The target, a PH domain-like protein from Neocallimastigaceae: MDTAQKHAINLSVLKRYDNSITTIIESSSHVVVYSFEPSLQTWKKKGIEGTMFIFRRTKEPTTGFLVMNRLTPDNLIVYITSNMEIEISGDFVIYKTADDDVNGLWIYEAKDRERVGALLQEYALKI

The starting design, a 64-residue minibinder: MPVSPAERRRRRRILIKAAFNLLGVQLDIAIRNEDGEGMTEQDRRELADARRALRAAVRLYRQQ

The two are predicted to dock like this:
Amino acid sequence: MDTAQKHAINLSVLKRYDNSITTIIESSSHVVVYSFEPSLQTWKKKGIEGTMFIFRRTKEPTTGFLVMNRLTPDNLIVYITSNMEIEISGDFVIYKTADDDVNGLWIYEAKDRERVGALLQEYALKI
Amino acid sequence: MPVSPAERRRRRRILIKAAFNLLGVQLDIAIRNEDGEGMTEQDRRELADARRALRAAVRLYRQQ
Repeated sequence: MDTAQKHAINLSVLKRYDNSITTIIESSSHVVVYSFEPSLQTWKKKGIEGTMFIFRRTKEPTTGFLVMNRLTPDNLIVYITSNMEIEISGDFVIYKTADDDVNGLWIYEAKDRERVGALLQEYALKI
Repeated sequence: MPVSPAERRRRRRILIKAAFNLLGVQLDIAIRNEDGEGMTEQDRRELADARRALRAAVRLYRQQ
């Protein structure tokens, strides 16, 4: 299966989750999601890891990301809102959701870390 | 004197960054061990420093 076929398949899968998605902006093949656990004052695995896609869609917010979970059928989808707190820290992209949940995306491929983190910050600032 | 809301937010941010930094160091070492490279003296120092930073961040966060 060639790259164009894989892209089309990936986009069709994303559209089943959110049919307003139009574009895959970037991807990273191995991302693990961790959360900050307030009661333990440390992190824990969220049970979500797999290919991450940064996407564009026709509805507001117009950008987001999805981690296609290979552990369970439950994927992670995050829509990037105006002024969402996103911070790059070492191997991690740390983001905070509306409920003040703090999460870290561990990006296995070192070549992807800076690019993915910068794109997410750009979209959070510019919405 | 009670900790201000701004100072509490700063201490929480330090704690969160220290927690994820320690995790990142641990994961990097685990990857190198899977490649058969083992733990270097630099790895041991980084891990010790990350653990020390997290402990300090927890103490700071818990102060009133």

The site was a β-sheet face rich in aromatic side chains. The binder's first helix lay across it, with L15, I16, A19 and F20 around target F36, L23 against Y34, W43 and F92, and L27 and I31 reaching W106. Binder K17 formed a salt bridge with target E87. All structures, and all gains or losses in binding, were computed rather than measured.

The first mutant changed R to V at position 13, L to K at 23 and Q to M at 26, and predicted binding was far weaker. No reliable pose emerged. R13 and Q26 had only grazed the target, whereas L23 had rested on target Y34, W43 and F92, making a charge among those rings the likeliest cause.

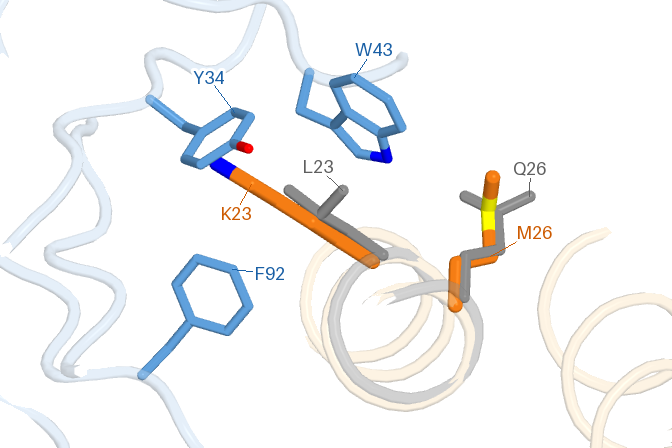
L to K at 23 and Q to M at 26, laid onto the earlier pose, with old side chains gray, new ones orange and target Y34, W43 and F92 blue. Throughout, dashed lines are the polar contacts of just the one model drawn; the text counts only contacts that most of the models share.

G to S at position 24 ranked far lower and left the binder's placement uncertain. The glycine had only brushed target D91 and F92. A hydroxyl may have been poorly accommodated there, but such faint contacts did not explain the loss.

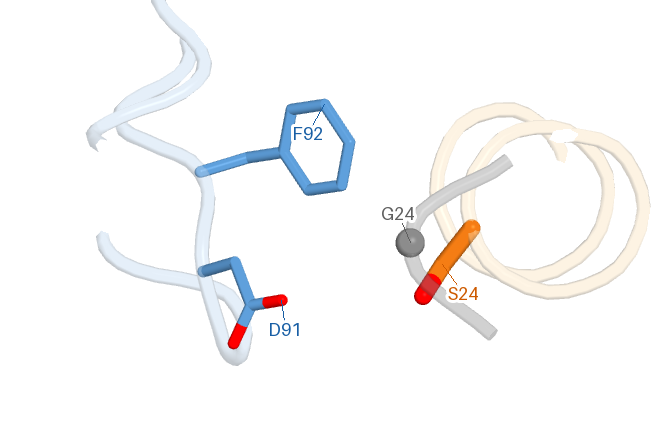
G to S at 24, with target D91 and F92.

With R to F at position 13, L to I at 23 and I to L at 31, the design was expected to be a far weaker binder. It could not be docked convincingly. The two isomer swaps preserved hydrophobicity but altered shape, at 23 against target Y34, W43 and F92 and at 31 against W106 and Y108; either, or the lost arginine, could have been responsible.

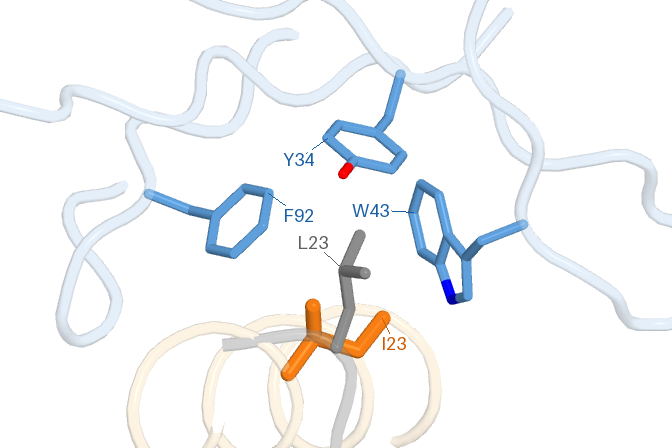
L to I at 23, with target Y34, W43 and F92.

L to H at position 15 was predicted to bind far more weakly, with no dependable pose. Leucine had lain against target F36 and Q41, and a rigid, more polar imidazole was presumably a poor substitute for its aliphatic surface.

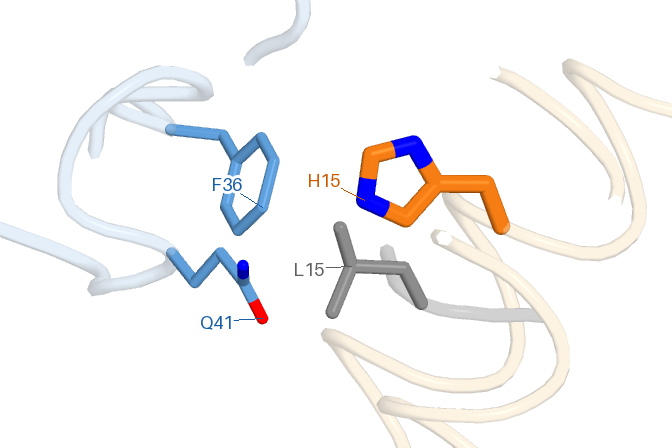
L to H at 15, with target F36 and Q41.

R to Y at position 12, with A to S at 19, ranked higher and became the incumbent. Arginine had hardly reached target D100 and V102, whereas tyrosine settled against F36 and P38, and serine kept alanine's contact with F36. Aromatic rings pair well with phenylalanine and proline, which suggested a role for the tyrosine, although neither mutation was tested alone.

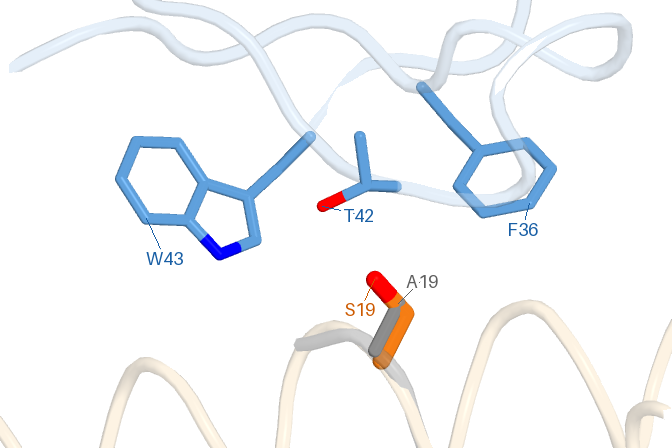
A to S at 19, with target F36, T42 and W43.

Changing S to F at position 19 and Y to F at 61 made predicted binding far weaker, and the pose became uncertain. Y61, on the second helix, had only skimmed target Q41. S19 sat directly against target F36, where a phenyl ring may have found no room.

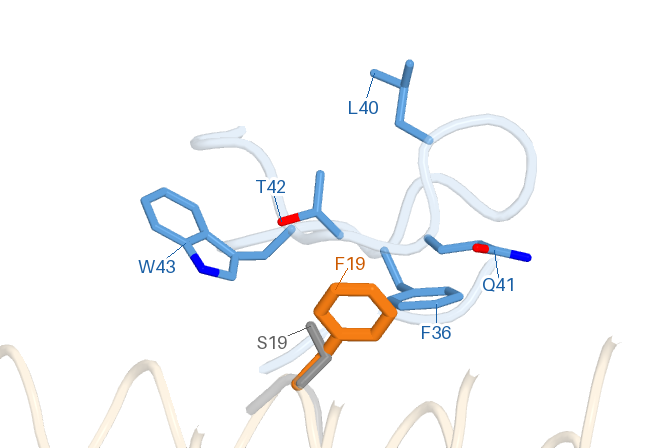
S to F at 19, laid onto the earlier pose, with target F36, Q41 and W43.

The mutant with L to F at position 23 and L to Y at 27 ranked far lower. No trustworthy complex was obtained. L23 had fitted against target Y34, W43 and F92, and L27 against Y34 and W106, so larger, flatter side chains plausibly crowded a surface already filled with rings.

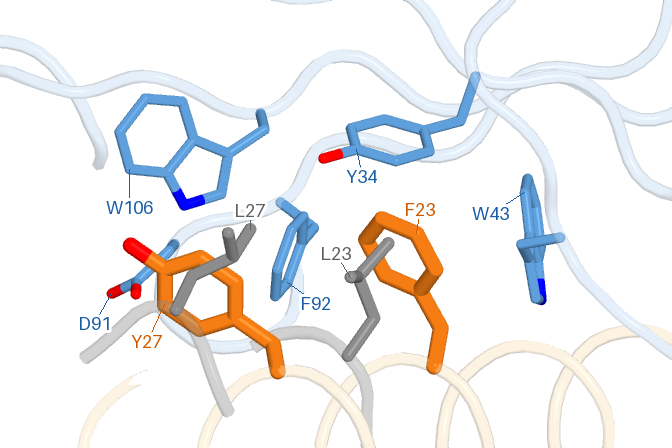
L to F at 23 and L to Y at 27, with target Y34, W43, F92 and W106.

N to F at position 21 was expected to be a stronger binder and took over as the incumbent. Asparagine had made no lasting contact, but phenylalanine lay over target G90, whose lack of a side chain leaves backbone exposed for a ring to cover. Binder K17 also gained a backbone hydrogen bond with target S89, and binder L27 reached F92.

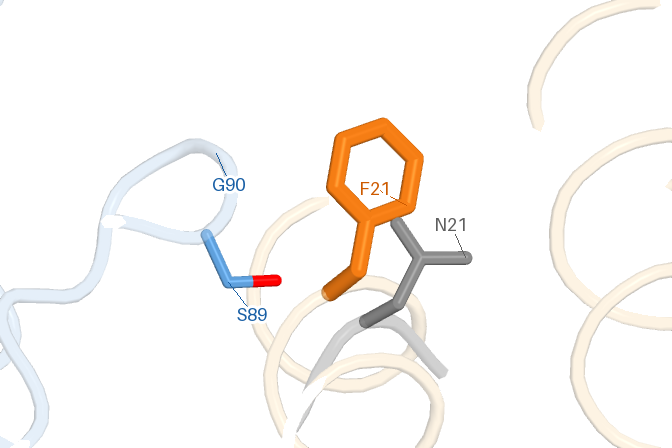
N to F at 21, with target S89 and G90.

For R to S at position 13, F to W at 20 and L to V at 27, predicted binding was far weaker, without a credible pose. The mutations removed a salt bridge to target E87 and shortened a side chain touching F92 and W106. They also enlarged F20, which had nested among target Y34, F36, W43, F92, I94 and G104, a pocket perhaps too tight for an indole.

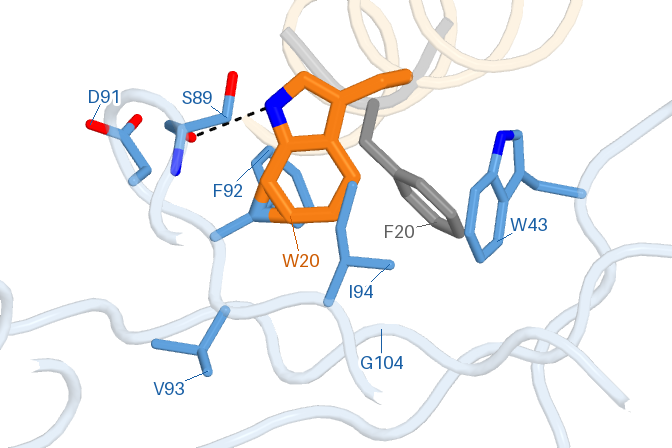
F to W at 20, with target W43, F92, I94 and G104.

K to T at position 17, S to I at 19 and G to N at 24 together ranked far lower. The binder had no well-defined placement. Threonine lacked the reach and charge of the lysine that had lain along target E87 and S89, isoleucine added bulk beside F36, and asparagine brought a polar group near F92. Their effects could not be separated.

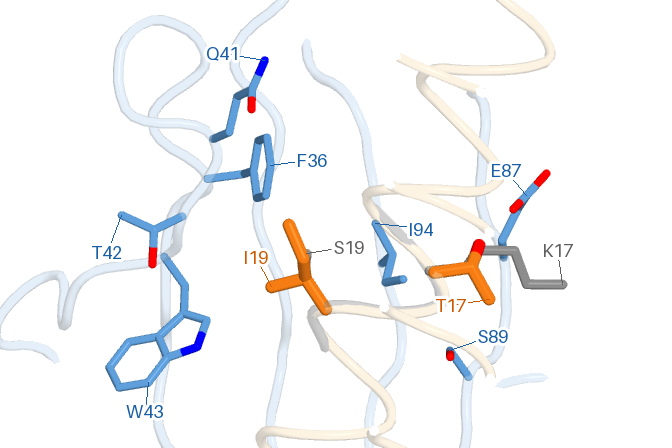
S to I at 19 and K to T at 17, laid onto the earlier pose, with target F36, W43, E87 and S89.

A mutant carrying Y to E at position 12, F to A at 20 and L to V at 27 was predicted to bind more weakly. Glutamate gave up the contacts with target F36 and P38, alanine retained only W43, F92 and I94, and valine kept W106 but lost F92. Binder I16 and S19 newly engaged target W43, apparently too little to offset the lost nonpolar surface.

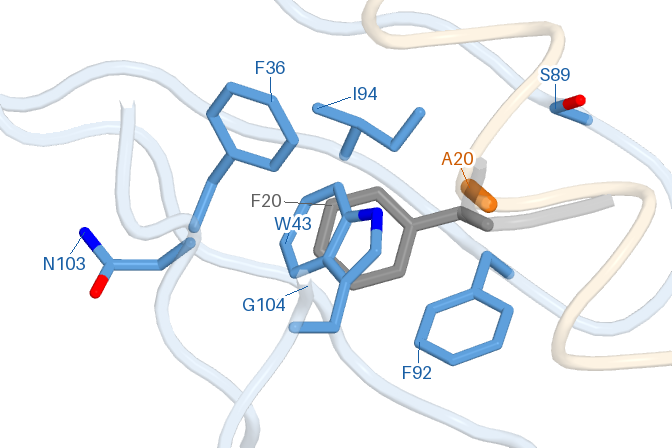
F to A at 20, with target F36, W43, F92, I94 and G104.

F to G at position 20, with F to I at 21, was expected to be a far weaker binder. Its pose was unresolved. The rings that had filled the target's central pocket and covered its G90 were both gone, and glycine may also have loosened the helix.

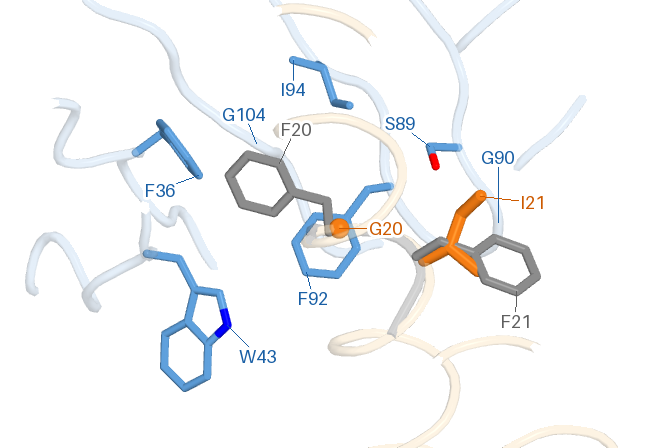
F to G at 20 and F to I at 21, laid onto the earlier pose, with target W43, G90, F92 and I94.

Predicted binding was stronger with G to V at position 24, Q to K at 26 and I to V at 31, and this mutant became the incumbent. V24 reached target W106, which glycine had not, while V31 preserved the contacts with W106 and Y108 and position 26 stayed clear of the target. Binder I16 gained contact with target W43, S19 hydrogen-bonded to it, and F20 exchanged F36 for L105; binder Y12 lost P38, and K17 its hydrogen bond with S89. The nonpolar contact at 24 was a plausible contributor, but was not isolated.

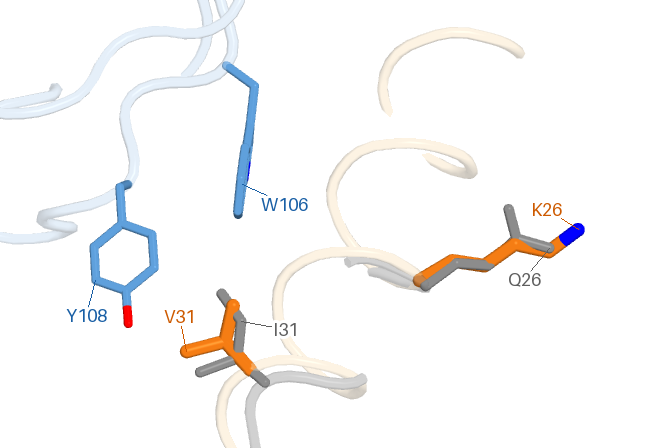
I to V at 31 and Q to K at 26, with target W106 and Y108.

S to Y at position 19 and V to L at 24 ranked far lower. The binder adopted a different pose, in which tyrosine merely grazed target F36 in place of serine's hydrogen bond to W43, and leucine left W106 for E87, S89, F92 and I94. The added bulk probably displaced the helix.

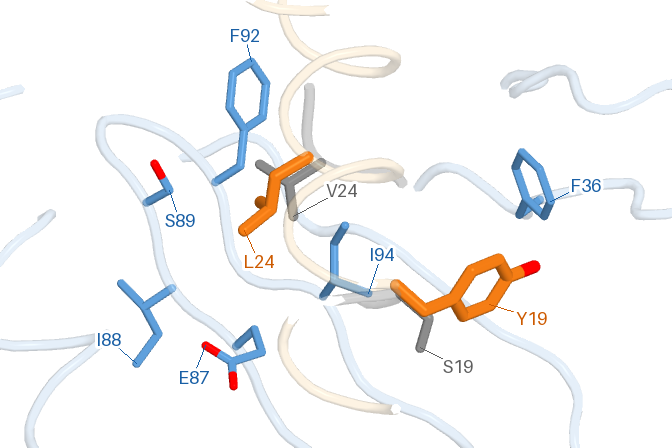
V to L at 24 and S to Y at 19, with the old binder laid onto the new pose beside target F36, E87, F92 and I94.

E to K at position 34 left predicted binding essentially unchanged, and the incumbent stayed. This binder loop residue had scarcely touched target Y108, and lysine made no persistent contact, so its charge seemed to matter little.

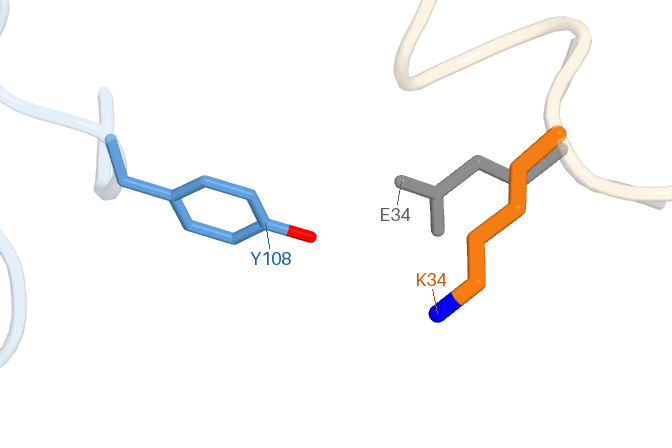
E to K at 34, with target Y108.

R to Y at position 9, with F to I at 20, was predicted to bind far more weakly. Tyrosine found a hydrogen bond to target E85 where arginine had had no stable partner, but isoleucine held only W43 and F92, losing Y34, I94, G104 and L105. Binder F21, V24 and L27 also shed contacts, while Y12, L15 and L23 gained some. These peripheral gains apparently could not make up for a poorly filled pocket.

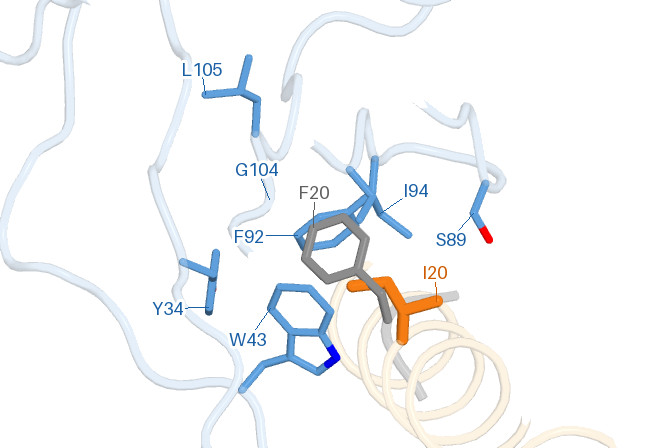
F to I at 20, with target Y34, W43, F92, I94, G104 and L105.

The combination of I to H at position 16, L to Y at 27 and E to A at 34 ranked far lower, and no pose could be assigned with confidence. Histidine put a polar ring against target F36, W43 and I94, and tyrosine again added bulk beside Y34 and W106. Either seemed a likelier cause than the mutation in the loop.

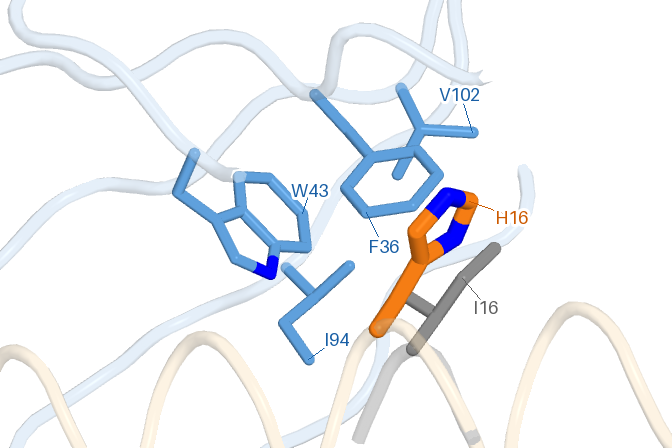
I to H at 16, with target F36, W43, I94 and V102.

The best design overall carried Y12, S19, F21, V24, K26 and V31, and ranked far higher than the start, with a confidently modelled interface: MPVSPAERRRRYRILIKASFFLLVVKLDIAVRNEDGEGMTEQDRRELADARRALRAAVRLYRQQ

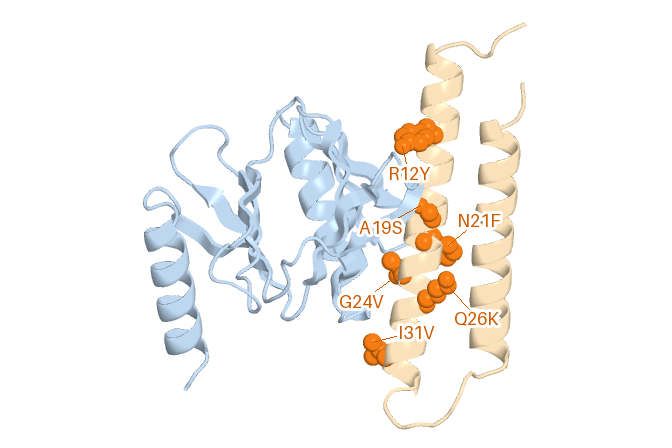
The final complex, with the target pale blue, the binder pale orange and side chains that differ from the start as orange spheres.

The predictions favored a helix with a closely fitted nonpolar face. Binder F20 formed its center, among target Y34, W43, F92, I94, G104 and L105, flanked by aliphatic L15, I16, L23 and L27. Aromatic side chains suited positions 12 and 21, which finally met target F36 and F92. Compact ones suited the rest: serine at 19, hydrogen-bonded to target W43, and valine at 24 and 31, against W106. At the rim, binder R13 and K17 paired with target E87, and binder D28 with R113 while hydrogen-bonding to W106.

The predictions disfavored replacing F20, adding bulk at 19, placing polar side chains at 15, 16, 23 or 24, and reshaping the leucines at 23 and 27. Apart from the single mutations at 15 and 24, these cautions rested on mutants with several changes, and so remained inferences.